Variations on a minibinder for Exportin-4

Our target is Exportin-4 from flowering plants, possibly a single domain of it: MQGFTGNNTDLAELHSTMRAIELASTSIQMQINPAASEAIILSLGQSSQPYKTCQFILENSLVATARFQAAAAIREAAIREWSFLNADDKRSLISFCLCYAMQHASSPDGYVQAKVSSVAAQLMKRGWLEMVAAEKETLFYQWAVQIL

We begin with this minibinder of 74 residues: NNGRPATPPEKVVLRAQLAEDMVAEFRKAMARIAKLIKAAGGKDPPKLGRKIDAEHDKLFEKVIALMIAYSAKQ

The two are predicted to dock like this:
């Protein structure tokens, strides 16, 4: 399982992928080669375990549309791969999305923060539905301690 | 907490307030879902399922919003 803290440490590959997504995202906005650009973006979300790459893009890209696409790719992959993620991976992914959303609450690129917030909500919901009912309220107390 | 720094009192209060607000939203959502199940009366399970799913979406949107709002208070 690819972790969110260094399972993929090839920095050159991360930068190369980020630049490709940045170019594709801006090309779509400008309607330049949209079919080819859409395929590149789609490949990110269809990739196996793209989480490290998507986190890298969210943390490092200055291109808001690329960050948005990385958030979308996290959601697509996490839902597809949910049964293969262990509890720690699920918690780490949700925590990354929450922390990003909280840290960027005042960002001028509000649509990126809104997308990441939506992804966090969807992943929390997915994990929530797997829980035993008696433990669900306790989880909110645990989240409050973790977040604050 | 043996071996850990003491949590500031204001942070303990914020944690409790956030948790109670999230639990309140959870209980409201469960009450609405219970009403949906009763009203359906065993009819049209796919439609009921979609309504229940929508209630969960609304719940987690509110939960995330609460987390963000409380984070801004720190």
């Amino acid at each position: 399982m690819q972790g969110f803290t260094g399972n993929n440490t090839d920095l050159a590959e991360l930068h190369s992928t980020m630049r490709a997504i940045e170019l594709a995202s801006t090309s779509i906005q400008m309607q330049i080669n949209p079919a080819a650009s859409e395929a590149i973006i789609l490949s990110l979300g269809q990739s196996s375990q793209p989480y490290k790459t998507c986190q890298f893009i969210l943390e490092n890209s200055l291109v808001a549309t690329a960050r948005f696409q990385a958030a979308a790719a996290i959601r697509e992959a996490a839902i597809r791969e949910w049964s293969f993620l262990n509890a720690d991976d699920k918690r780490s992914l949700i925590s990354f999305c929450l922390c990003y959303a909280m840290q960027h609450a005042s960002s001028p690129d509000g649509y990126v923060q809104a997308k990441v917030s939506s992804v966090a909500a969807q992943l929390m919901k997915r994990g929530w539905l797997e829980m035993v009912a008696a433990e669900k309220e306790t989880l909110f107390y645990q989240w409050a301690v973790q977040i604050l | 907490n043996n071996g850990r720094p003491a949590t500031p009192p204001e942070k303990v209060v914020l944690r409790a307030q956030l948790a109670e607000d999230m639990v309140a939203e959870f209980r409201k959502a469960m009450a609405r879902i219970a009403k949906l199940i009763k009203a359906a009366g065993g009819k049209d399970p796919p439609k009921l399922g979609r309504k229940i799913d929508a209630e969960h979406d609304k719940l987690f949107e509110k939960v995330i919003a609460l987390m963000i709002a409380y984070s801004a208070k720190q």

The site is mostly helical. The target offers nonpolar side chains, including Leu98, Met124, Trp128, Phe140 and Leu148, alongside the charged Lys125 and Glu137, and the binder lays two helices across them. The structures and binding outcomes here are all computed predictions, not measured results. We compare each mutant with the best design so far, the incumbent.

The first mutant has valine in place of Ile64, and the calculation strongly favors it. From the binder's second helix, either residue rests against the target's Leu98, Ser117, Ala120 and Ala121. With the same partners, contacts alone don't explain the gain, but valine is one carbon smaller and may fit more easily so close to a target helix. This mutant becomes the incumbent.

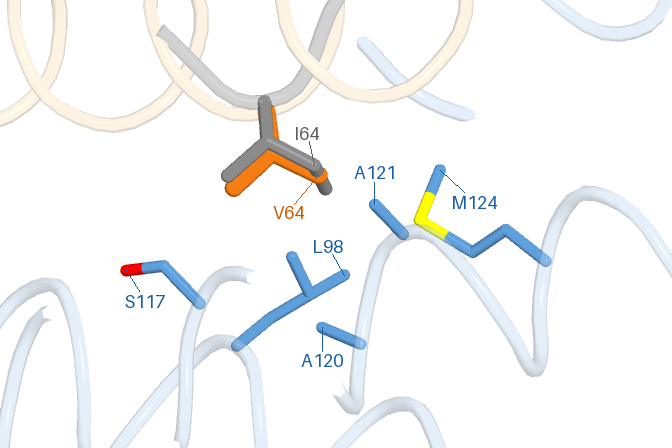
Valine (orange) in place of Ile64 (gray), with the target's Leu98, Ser117, Ala120, Ala121 and Met124 in blue. Only one of the repeated predictions is pictured each time, with dashes for its possible hydrogen bonds; the discussion ignores those that don't recur across predictions.

Phenylalanine in place of Leu14, on the first helix, is predicted to be harmless but no help. Both side chains only graze the target's Leu148, so the ring apparently finds little to cover. We keep leucine.

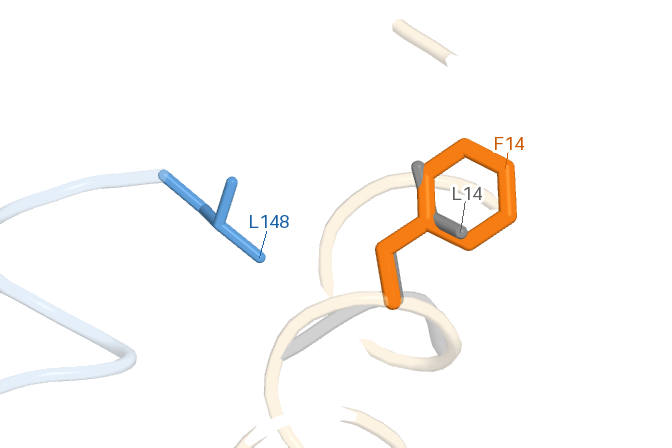
Phenylalanine in place of Leu14, beside the target's Leu148.

With glycine in place of His56 and tryptophan in place of Met67, the mutant is far less likely to bind, by the model. On the second helix, histidine meets the target's Lys125 and Leu129, while methionine lies among its Leu98, Met124, Trp143 and Ile147. Their replacements merely brush the target's Lys125 and Met102, respectively. Glycine may loosen the helix and tryptophan may be too bulky, but we can't separate the effects. Neither is kept.

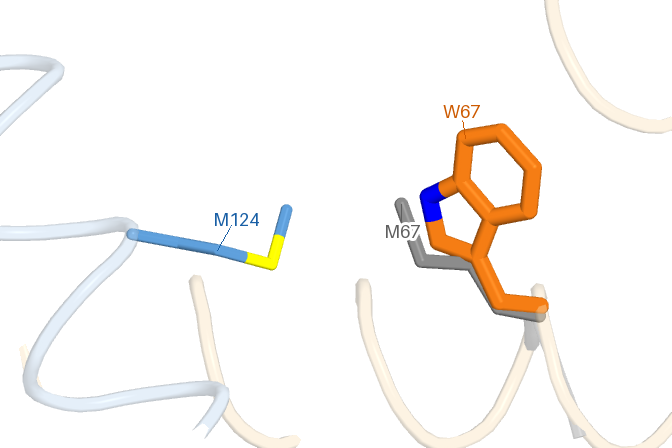
Tryptophan in place of Met67 near the target's Met124, with the old binder overlaid on the new pose.

Leucine in place of Glu20 is neither favored nor disfavored by the calculation. This first-helix glutamate hardly reaches the target's Tyr141, and leucine makes no lasting contact, so little seems to be at stake. The incumbent stays.

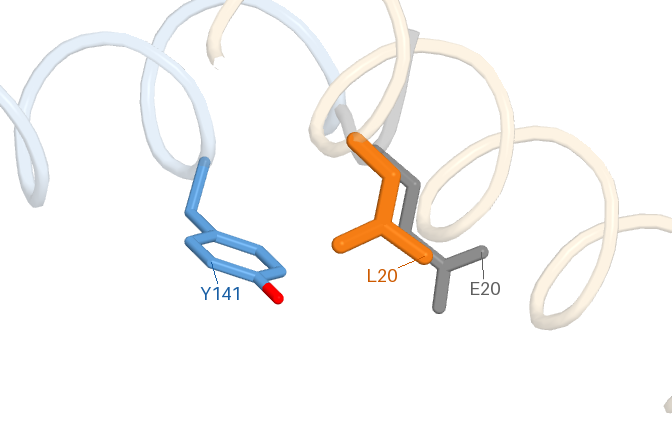
Leucine in place of Glu20, with the target's Tyr141.

Now take isoleucine in place of Met30 and tyrosine in place of Phe60. This is expected to be a much weaker binder. Neither residue at position 30 steadily touches the target. Phe60, on the second helix, sits among the target's Ala121, Met124, Lys125, Trp128 and Trp143, and tyrosine loses Trp143. Burying its hydroxyl could be costly, though the other change may also contribute. We drop both.

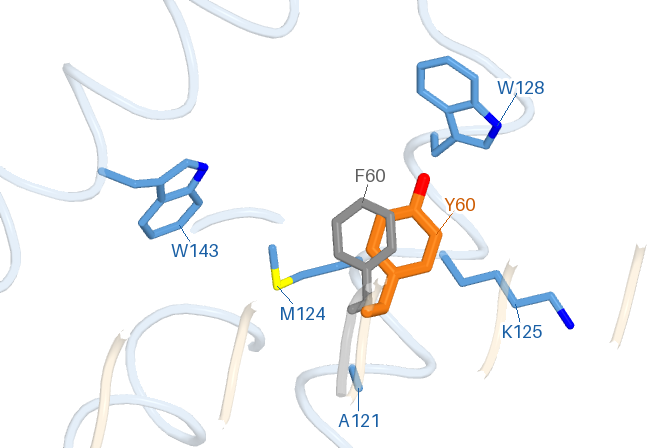
Tyrosine in place of Phe60, among the target's Ala121, Met124, Lys125, Trp128 and Trp143.

Alanine in place of Phe26, together with isoleucine in place of Phe60, is predicted to be harmful. Each helix gives up a ring. Position 26 loses the target's Trp128 and Glu137, keeping Phe140, while position 60 loses the target's Met124, Trp128 and Trp143. The smaller side chains probably leave this nonpolar patch poorly filled, and the incumbent stands.

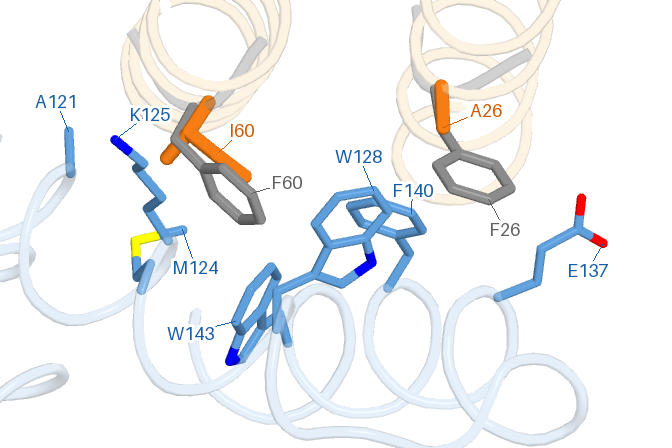
Alanine in place of Phe26 and isoleucine in place of Phe60, with the target's Met124, Trp128, Glu137, Phe140 and Trp143.

The next mutant has leucine in place of Phe26 and methionine in place of Gln74, and by the model it is more likely to bind. Leucine retains the target's Trp128, Glu137 and Phe140, and the binder's Met30, Leu59 and Phe60 gain contacts on that patch, although a few first-helix contacts are lost. At the binder's tip, methionine meets the target's Leu148 as glutamine does, perhaps as a better nonpolar match. Either change could be responsible, and both enter the new incumbent.

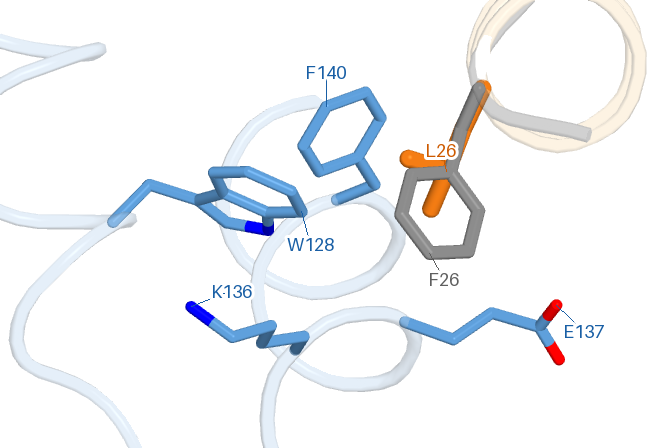
Leucine in place of Phe26, facing the target's Trp128, Lys136, Glu137 and Phe140.

Leucine in place of Arg27 is disfavored by the calculation. Arginine reaches from the first helix to form a salt bridge with the target's Glu137, whereas leucine has no charge and finds no steady partner. The lost pairing is the likely cost, so arginine remains.

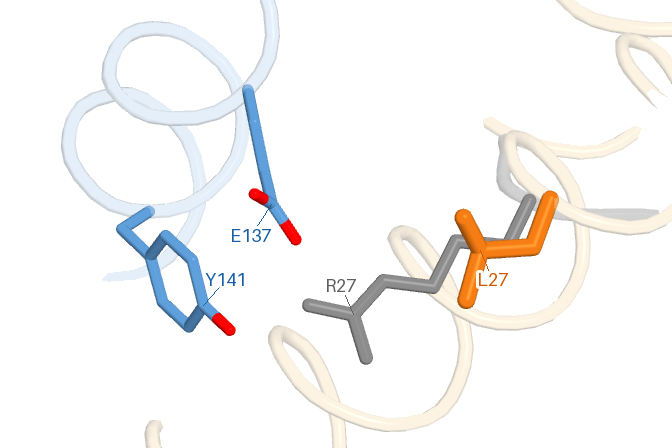
Leucine in place of Arg27, near the target's Glu137 and Tyr141.

Glutamate in place of Asp53, with tryptophan in place of Asp57, is expected to give a weaker binder. Both second-helix aspartates form salt bridges with the target's Lys125. Glutamate preserves its bridge, but tryptophan lies against the target's Ala121 and Gln122 instead. That may be a poor trade, though the longer glutamate could matter too. Neither goes forward.

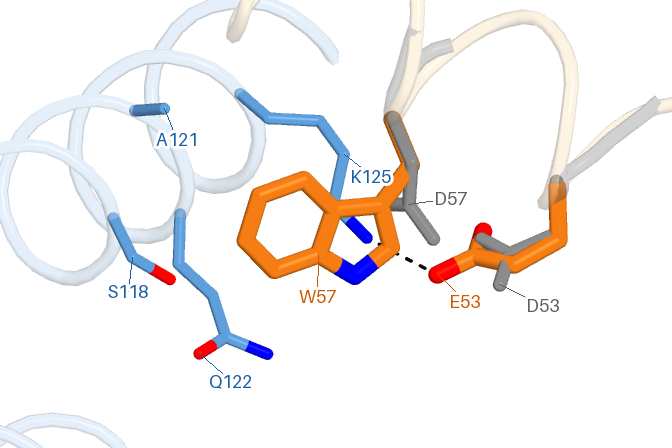
Glutamate in place of Asp53 and tryptophan in place of Asp57, with the target's Ser118, Ala121, Gln122 and Lys125.

With glutamine in place of Ala72, the model finds binding about as likely as before. Alanine, late in the second helix, has no regular partner, while glutamine makes a hydrogen bond to the backbone of the target's Met102. Such a bond may only replace one with water. We keep alanine.

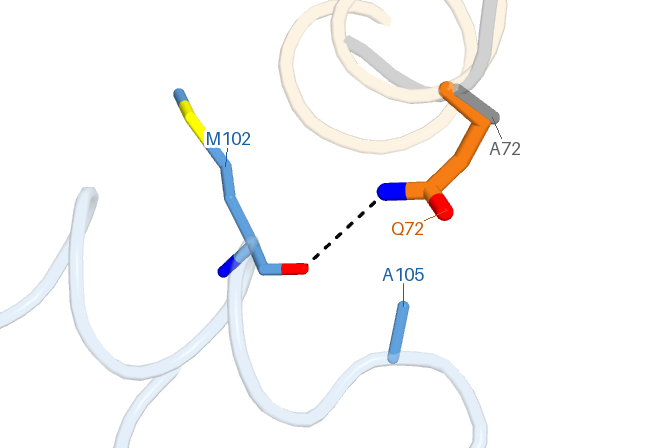
Glutamine in place of Ala72, beside the target's Met102 and Ala105.

Aspartate in place of Glu20 and leucine in place of Val63 are together predicted to be harmful. Aspartate just skims the target's Tyr141. Leucine, on the second helix, touches the target's Phe140 as valine does, but the binder's Met30 and His56 lose Trp128 and its Leu59 loses Phe140. The surrounding fit may be disturbed, though we can't say by which change. Both are set aside.

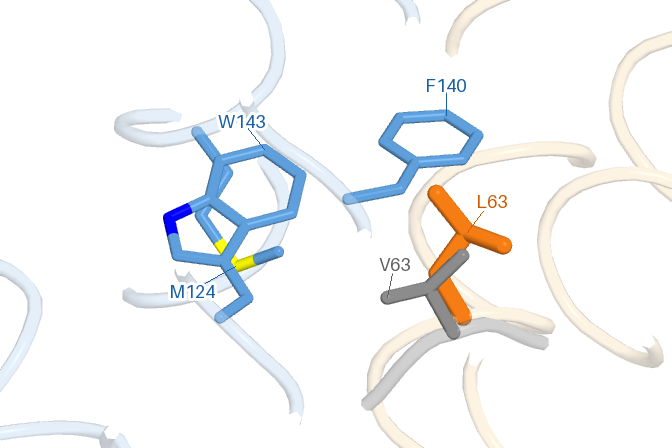
Leucine in place of Val63, with the target's Met124, Phe140 and Trp143.

Leucine in place of His56 is predicted to be harmless, without a gain. It keeps the target's Lys125 and Trp128 while letting go of Leu129, which suggests that histidine's polar ring is dispensable here. The incumbent is unchanged.

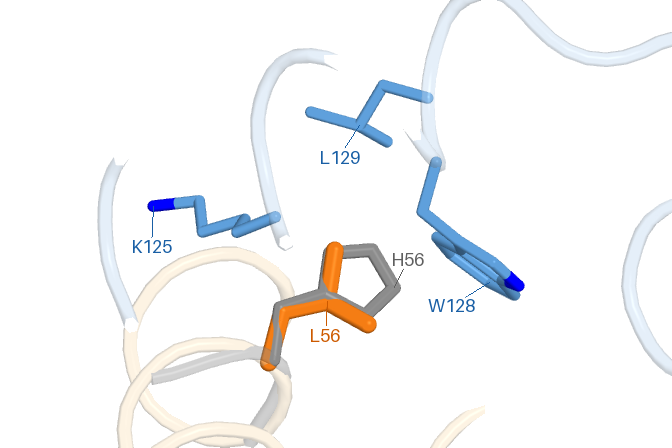
Leucine in place of His56, near the target's Lys125, Trp128 and Leu129.

Put valine in place of Met22 and leucine in place of Met74, and the mutant is less likely to bind, by the model. Met22 stretches from the first helix across the target's Phe140, Trp143 and Ala144, while valine reaches only Phe140. Position 74 still meets the target's Leu148. Lost reach is a plausible cause, though untested alone, and we retain both methionines.

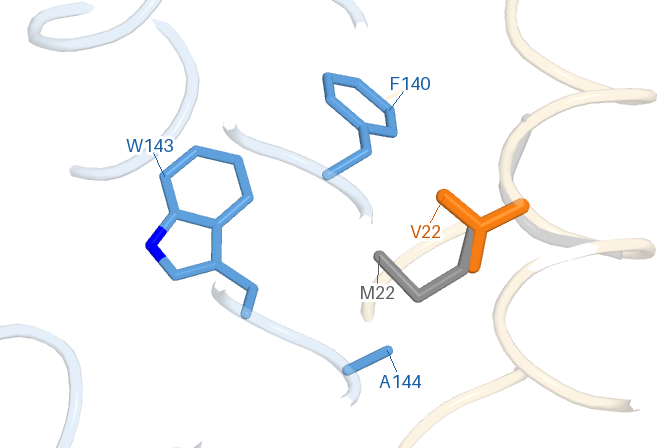
Valine in place of Met22, with the target's Phe140, Trp143 and Ala144.

Tryptophan in place of Val63 is expected to make a binder of about equal strength. Its rings touch the target's Trp128 and Trp143 as well as Phe140, but the binder's Arg15, Ala19 and Val23 each lose a contact. Gains and losses may cancel, and valine stays.

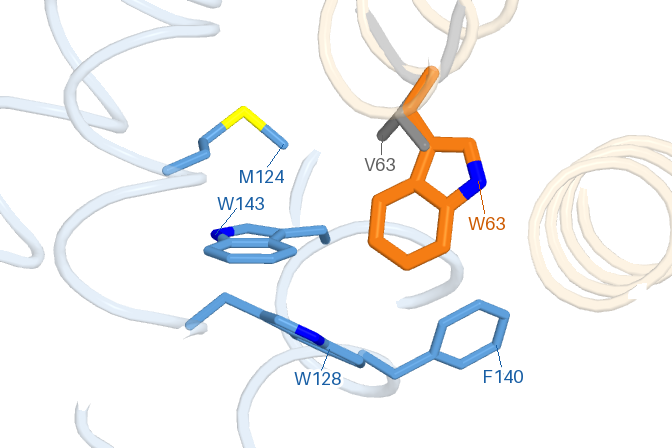
Tryptophan in place of Val63, among the target's Met124, Trp128, Phe140 and Trp143.

Leucine in place of Asp57, combined with isoleucine in place of Val64, is strongly disfavored by the calculation. Leucine exchanges the salt bridge to the target's Lys125 for contact with its Ala121 and Gln122. Isoleucine keeps valine's partners and adds the target's Met124, yet our first comparison suggests that this larger residue accounts for some of the damage. We take neither change.

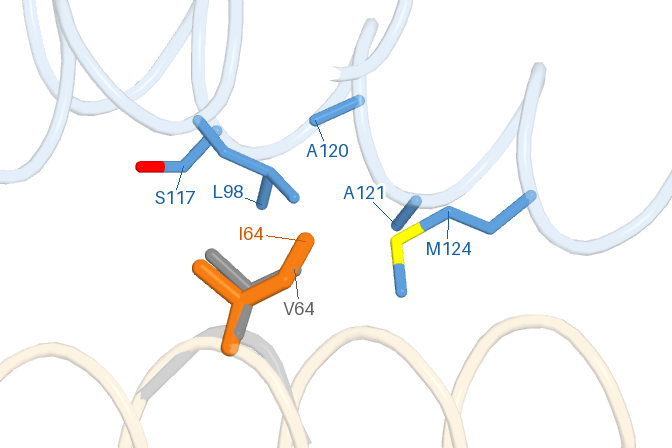
Isoleucine in place of Val64, with the target's Leu98, Ser117, Ala120, Ala121 and Met124.

Valine in place of Ile68 is predicted to be neutral. This second-helix isoleucine lightly touches the target's Ala101, Met102, Ala105, Gln113 and Ser117. Valine settles against Ala101 and Met102, while the binder's His56 loses the target's Trp128, perhaps an even exchange. Isoleucine remains.

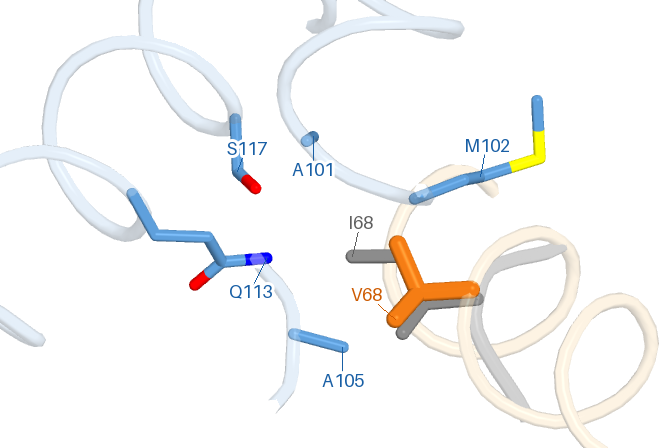
Valine in place of Ile68, near the target's Ala101, Met102, Ala105, Gln113 and Ser117.

The best design overall carries valine in place of Ile64, leucine in place of Phe26 and methionine in place of Gln74. It is expected to be a much stronger binder than the start, and its interface is predicted with confidence. Here is its sequence: NNGRPATPPEKVVLRAQLAEDMVAELRKAMARIAKLIKAAGGKDPPKLGRKIDAEHDKLFEKVVALMIAYSAKM

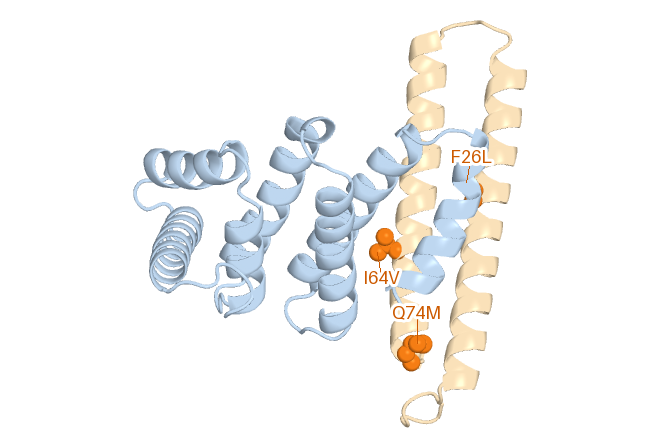
The whole final complex, with the target pale blue, the binder pale orange and the changed side chains Leu26, Val64 and Met74 as orange spheres.

So what does this target want? The predictions favor a nonpolar face with carefully sized side chains. The clearest preference is for valine over isoleucine at binder position 64, against the target's Ser117, Ala120 and Ala121. Around the target's Trp128, Phe140 and Trp143, they favor phenylalanine at 60, leucine at 26 and long, flexible methionines at 22 and 67, with methionine at 74 beside the target's Leu148, although all of these preferences rest on paired changes. They also favor complementary charges: the binder's Arg27 for the target's Glu137, and probably the binder's Asp53 and Asp57 for the target's Lys125.

By the same predictions, it is best to avoid trading those salt bridges for nonpolar side chains, and to be wary of shortening position 22, enlarging 67 or replacing the phenylalanine at 60. Binder positions 14, 20, 56, 63, 68 and 72 each tolerate a lone substitution without benefit, so the calculation appears to reward fit and paired charges more than added contact.